An arginine on a short helix, flanked by a tryptophan and a phenylalanine, marked the site on this target, an aminopeptidase from Pseudomonadota. The binder was an antibody Fv, numbered here sequentially along each chain rather than by an antibody convention.

Target: MVRLADYPQLADLAWNRTDEFIPADEALQLYERNWRFIEPARLNERERNLIERLRAEFGNGDLNA

Starting design: VH: EVKLEESGGGLVQPGGSMKLSCATSGFDFSNSVIDWVRQSPEKGLEWVAEIKSWDSFGATYYAESVKGRFTISRDDSKRRVYLQMNTLRAEDTGIYYCTGSRADDKYMEYWGQGTLVTVSA VL: DVVMTQTPLSLPVSLGNQASISCRSSQSLQNPIVQKHVHWYLQKPGQSPKLLIYKVSNRASGVPDRFSGSGSGTDFTLKISRVEAEDLGVYFCSQLLPDTTTFGSGTKLEIK

Nothing was measured in the lab: the structures were predictions, and each effect was called from a computed assessment of the interface.

In the starting model, the target's R36 lay between the antibody's two domains, salt-bridged to VH E50 and hydrogen-bonded to CDR-L3. Its neighbor W35 faced CDR-H2, while F37 faced CDR-L1 and CDR-L3, and the following loop, I38 to A41, ran past CDR-H3. Below, binder residues carry a VH or VL label, and unlabeled residues belong to the target. Each trial began from the running best, and its substitutions were carried forward only if it scored above that design.

Trial 1 combined VL I33P and VL T100A. The isoleucine had packed against D12 and F37, and the threonine had made a backbone hydrogen bond with R36. The pair was plainly disfavored by the calculation. The alanine preserved that bond, while the proline touched W15 and F37 but no longer D12. Proline may have constrained CDR-L1 awkwardly, though the threonine side chain could also have mattered.

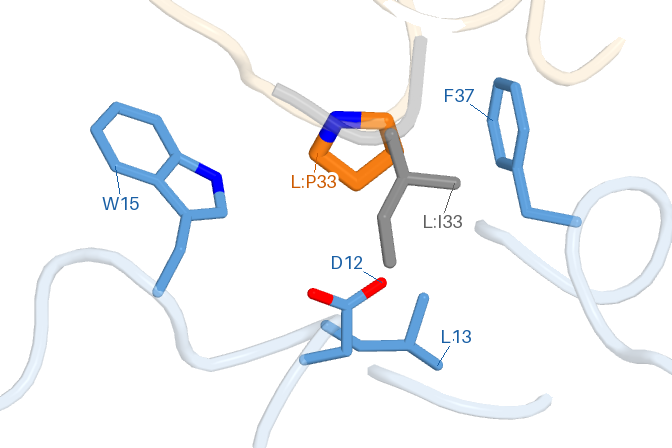
VL I33P beside D12, L13, W15 and F37, with the old side chain in gray, the new one in orange and target residues in blue. These views use one predicted model apiece and draw its polar contacts as dashes; a bond that most other predictions lack is treated as absent in the text.

Trial 2 made VL V34A, VL P98K and VL T100A. The valine and proline had both rested on F37, and the threonine backbone had bonded to R36. This variant scored far below the running best, and no reliable bound structure emerged. Shrinking one nonpolar partner of F37 and making another charged probably spoiled the ring's surroundings.

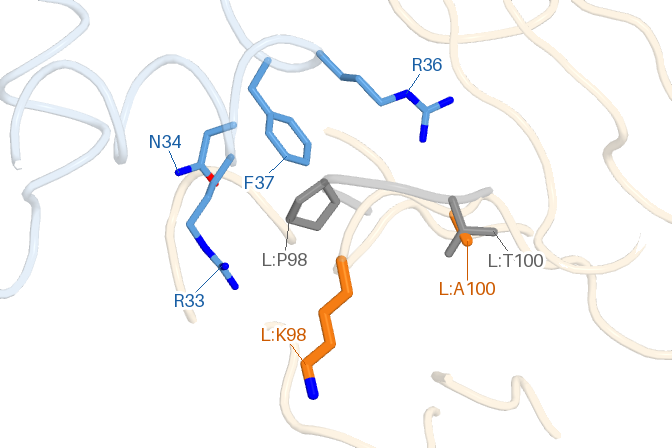
VL P98K and VL T100A, overlaid on the earlier pose, with R33, N34, R36 and F37.

Trial 3 brought together VH S56Y, VH F57H and VL L96N. The serine had touched W35 and bonded to it through the backbone, the phenylalanine had lain against W35, R55 and L63, and the leucine against R36 and F37. Binding was predicted to diminish sharply, with the antibody's placement left uncertain. A polar amide beside F37 was one plausible cause, and crowding near W35 another.

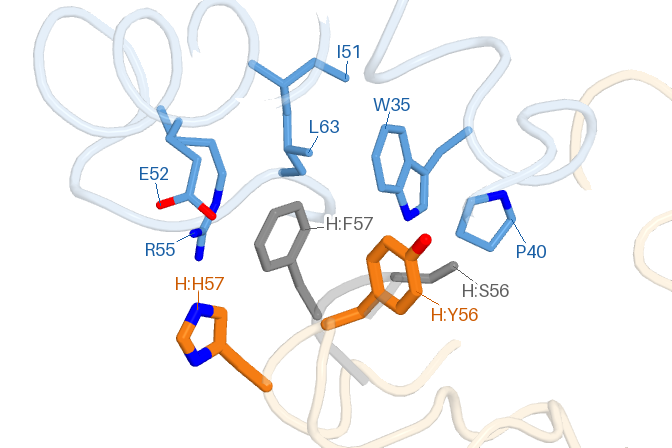
VH F57H and VH S56Y, overlaid on the earlier pose, with W35, P40, I51, E52, R55 and L63.

Trial 4 tested VH D104Y alone. The aspartate in CDR-H3 had touched E39 and A41 and hydrogen-bonded to the A41 backbone, while holding its negative charge close to that of E39. The substitution was predicted to be neutral. Tyrosine kept only the packing on E39, so relief from repulsion may have been offset by losing A41.

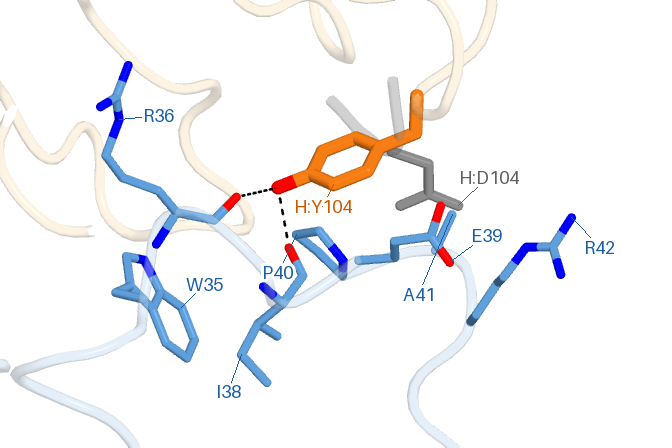
VH D104Y with W35, R36 and the stretch from I38 to R42.

Trial 5 paired VL H37M with VL P98Q, replacing two residues that had packed on F37. The calculation strongly disfavored them and settled on no dependable pose. Two flexible side chains had replaced rings, which probably left a less well-defined pocket for the phenylalanine.

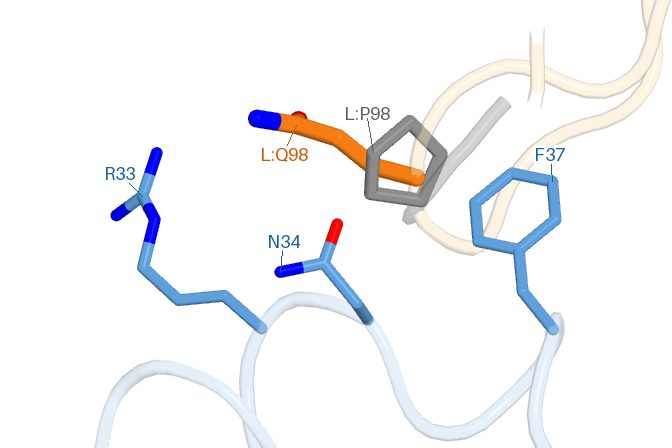
VL P98Q, overlaid on the earlier pose, with R33, N34 and F37.

Trial 6 introduced VH S56G, VL L96D and VL T101V. The serine had contacted W35, the leucine had packed on R36 and F37, and the threonine had hydrogen-bonded to R36. Together they were predicted to be highly deleterious, and the complex could not be modelled with confidence. Valine lacks threonine's hydroxyl, and aspartate, although opposite in charge to R36, would make a poor neighbor for F37. The individual costs were not separable.

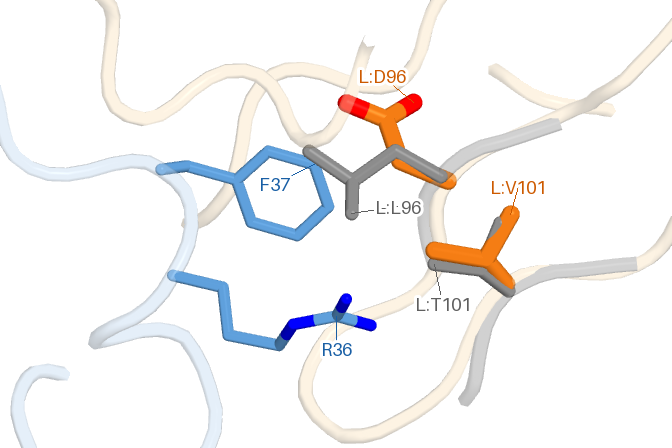
VL L96D and VL T101V, overlaid on the earlier pose, with R36 and F37.

Trial 7 made VH V33T, VH K52M and VH D104S. The valine had no consistent target contact, the lysine had packed on R36 and bonded to its backbone, and the aspartate had sat against E39 and A41. The set was predicted to boost binding and became the running best. Methionine packed on both W35 and R36, serine touched E39, and threonine stayed off the target. Removing a positive charge beside R36 and a negative one beside E39 may have helped, though no single substitution could be credited.

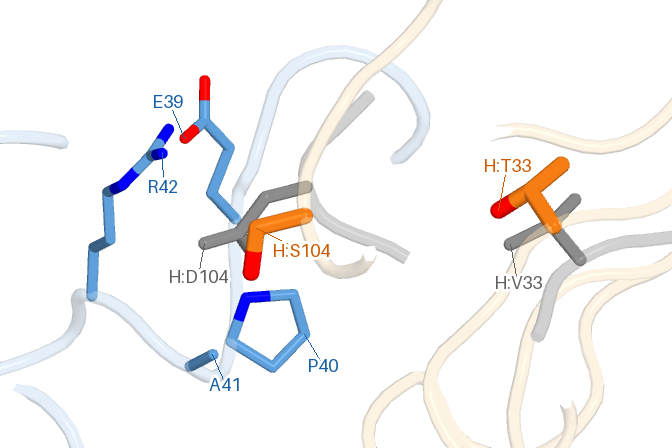
VH D104S and VH V33T with E39, P40, A41 and R42.

Trial 8 changed one CDR-H3 residue, VH S101G, where the serine had made no steady contact with the target. The variant scored plainly above the running best and replaced it. Glycine made no contact either, but VH A103 now packed on P40 and VH K106 on F37, while VL K55 no longer lay near the like-charged R42. Glycine's backbone freedom probably let the loop settle more comfortably.

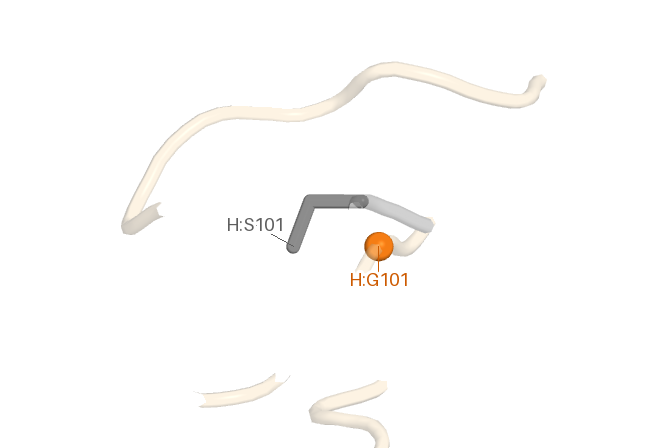
VH S101G, with no target residue near enough to be drawn.

Trial 9 tried VL V34Q in place of a valine that had leaned on F37. It was predicted to be deleterious. Glutamine still reached the ring, but a hydrogen bond that VH S104 had by then formed with the A41 backbone disappeared. The longer, polar side chain likely suited F37 less well and may have shifted the pose.

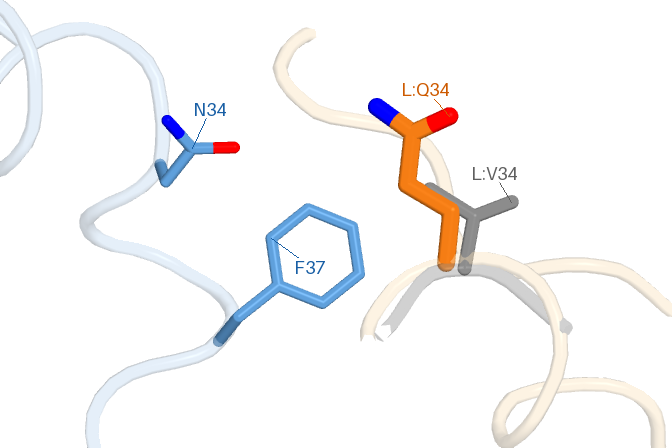
VL V34Q with N34 and F37.

Trial 10 placed VH S30D in CDR-H1, where the serine had no regular contact with the target. The variant scored about level with the running best. Aspartate also found no partner, which would explain the indifference, and the loss of packing between VH M52 and R36 carried no evident cost.

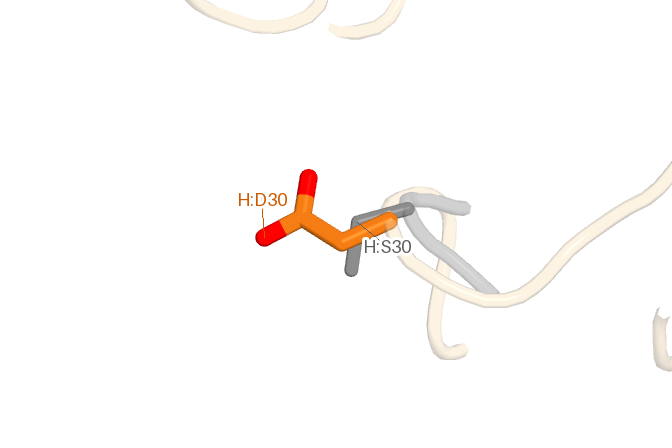
VH S30D, with no target residue within drawing range.

Trial 11 coupled VH S56L with VH G58Y in CDR-H2. The serine had packed on W35 and shared a backbone hydrogen bond with it, whereas the glycine had no steady contact. The calculation favored the pair, and both were carried forward. Leucine retained the W35 interactions and extended to I38 and P40, a nonpolar patch suited to it. Tyrosine did not engage the target but might have influenced the loop's shape, so the gain could have come from either.

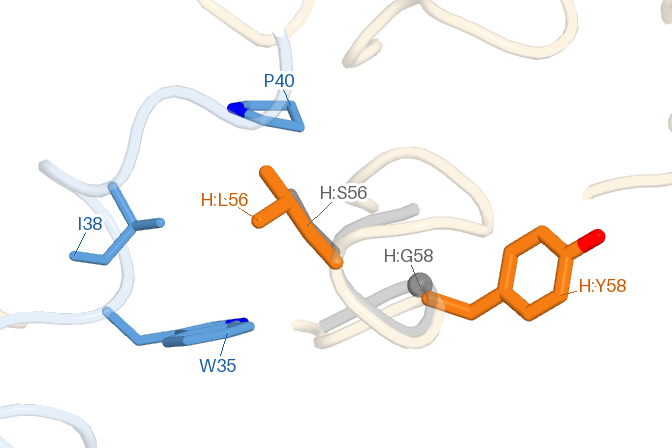
VH S56L and VH G58Y with W35, I38 and P40.

Trial 12 involved VH E50K, VL L96M and VL L97M. All three original residues had met R36: the glutamate through its salt bridge, VL L96 by packing that also covered F37, and VL L97 through a backbone hydrogen bond. Predicted binding diminished greatly, and no trustworthy pose remained. The likeliest cause was lysine turning an attraction to R36 into repulsion, although the methionines may have contributed.

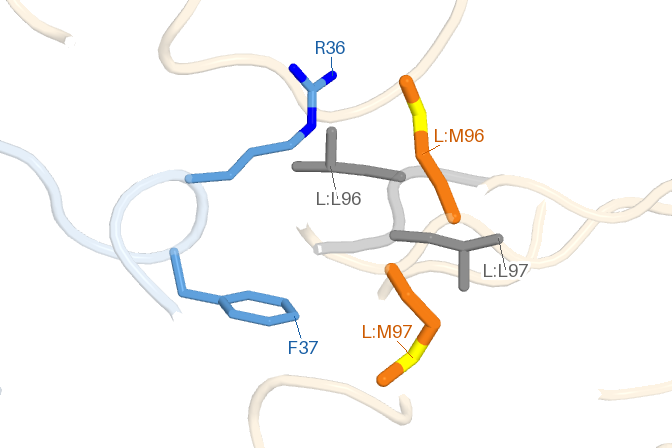
VL L97M and VL L96M with R36 and F37.

Trial 13 examined VH F57D. In the running best, this phenylalanine had spread across W35, I51, E52, R55 and L63. The predicted effect was neutral. Aspartate gave up that packing and formed a salt bridge with R55, while VH M52 lost touch with W35. The charge pair apparently made up for the missing ring.

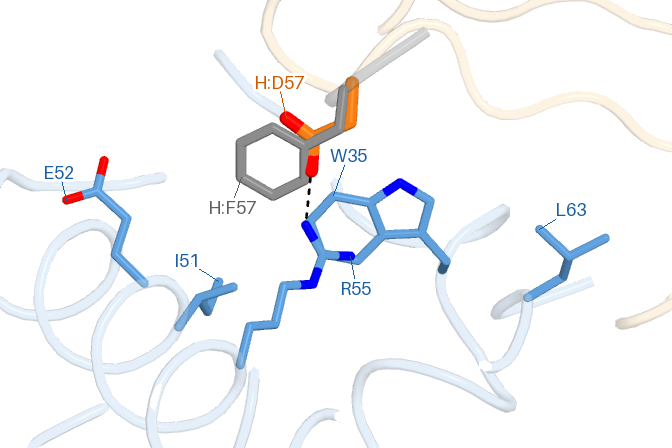
VH F57D with W35, I51, E52, R55 and L63.

Trial 14 combined VH E50R, VH F57I and VH S104Y. The glutamate had paired with R36, the phenylalanine had covered the patch around W35 and R55, and the serine had contacted E39 and the A41 backbone. The result scored far below the running best, without a credible bound arrangement. Since the latter two positions had each tolerated a change, an arginine facing R36 was the main suspect.

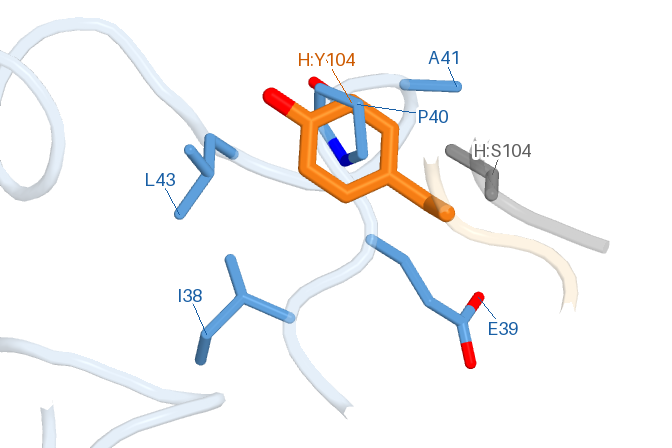
VH S104Y, overlaid on the earlier pose, with I38, E39, P40, A41 and L43.

Trial 15 made VH E50I and VH L56P, replacing the salt-bridge partner of R36 and the leucine that had contacted W35, I38 and P40. The calculation heavily disfavored this variant and could not place it reliably. Isoleucine offered R36 no countercharge, and proline, which restricts the backbone and lacks an amide hydrogen, may have disrupted the bond to W35.

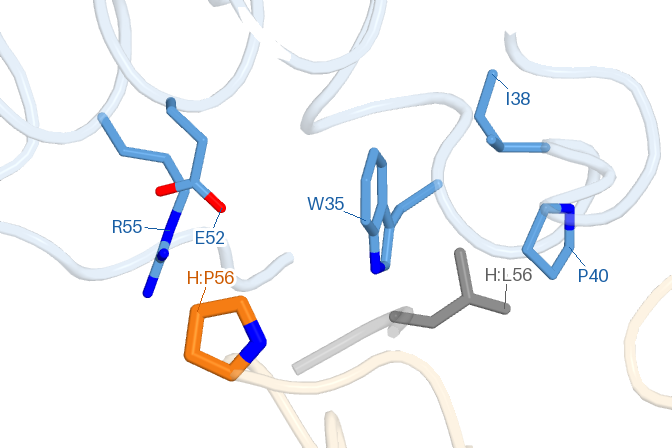
VH L56P, overlaid on the earlier pose, with W35, I38, P40, E52 and R55.

Trial 16 tested VL T100S, at a position whose backbone had hydrogen-bonded to R36. It was predicted to leave binding essentially unchanged. Serine kept the bond, although VH F57 lost its contact with E52. The threonine's methyl group therefore seemed dispensable.

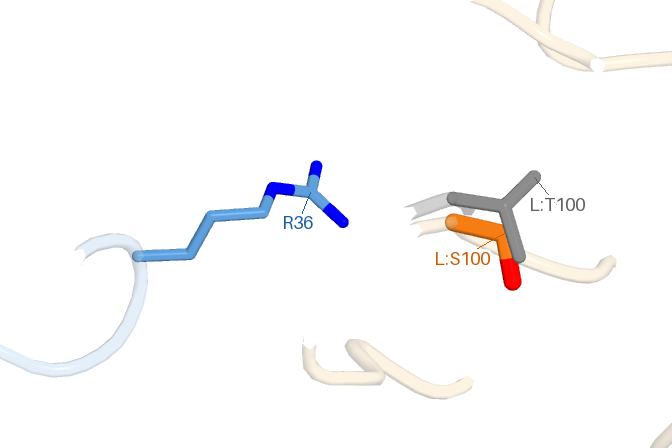
VL T100S with R36.

Trial 17 made VH L56T, where leucine had packed on W35, I38 and P40 and bonded to W35 through the backbone. The calculation had no clear preference. Threonine preserved everything except the contact with I38, suggesting that this contact added little and that a smaller branched side chain sufficed.

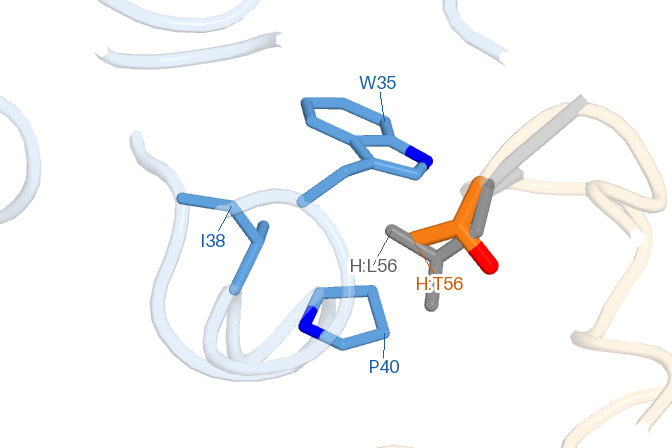
VH L56T with W35, I38 and P40.

Trial 18 shortened two side chains with VH E50D and VL L96V. The glutamate had formed the salt bridge with R36, and the leucine had touched both R36 and F37. The pair was predicted to be strongly deleterious. Aspartate still made the bridge, but valine reached only F37. Elsewhere, VH M52 left W35, VH F57 left E52, and VH S104 lost its bond to A41. The shorter residues may have shifted the whole interface, suggesting that reach mattered as well as charge.

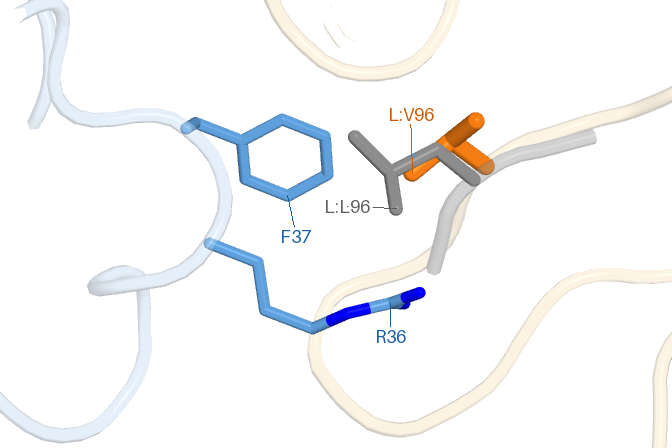
VL L96V with R36 and F37.

The best design overall came from trial 11. It carried V33T, K52M, S56L, G58Y, S101G and D104S, all in VH, and scored far above the starting design, with a confidently predicted interface.

Final design: VH: EVKLEESGGGLVQPGGSMKLSCATSGFDFSNSTIDWVRQSPEKGLEWVAEIMSWDLFYATYYAESVKGRFTISRDDSKRRVYLQMNTLRAEDTGIYYCTGGRASDKYMEYWGQGTLVTVSA VL: DVVMTQTPLSLPVSLGNQASISCRSSQSLQNPIVQKHVHWYLQKPGQSPKLLIYKVSNRASGVPDRFSGSGSGTDFTLKISRVEAEDLGVYFCSQLLPDTTTFGSGTKLEIK

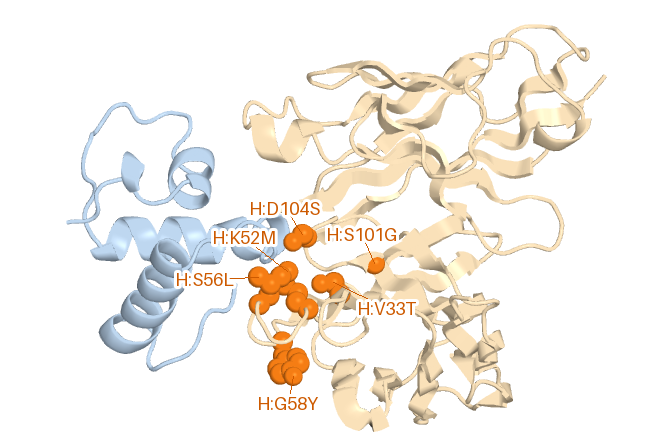
The final complex, with the target in pale blue, the binder in pale orange and side chains that differ from the start as orange spheres.

Against this target, the predictions favored a binder built around R36 and F37. R36 was best served by glutamate at VH 50, leucine at VL 96, and hydrogen bonds from VL T101 and the CDR-L3 backbone. F37 was best enclosed by the original, mostly nonpolar set of VL I33, V34, H37, L96 and P98. Every variant that altered VH E50, VL L96 or VL P98 fared far worse, though always with other substitutions present.

The margins allowed more freedom. The calculation favored a combination that put uncharged residues at VH 52, beside W35 and R36, and VH 104, beside E39, and it favored glycine at VH 101 on its own. Leucine or threonine suited VH 56, and VH 57 could either pack with an aromatic ring or pair with R55 through an acid. The changes to avoid, by these predictions, were a positive or nonpolar residue at VH 50, new polar side chains around F37, shortening both VH 50 and VL 96, and possibly proline at VH 56 or VL 33.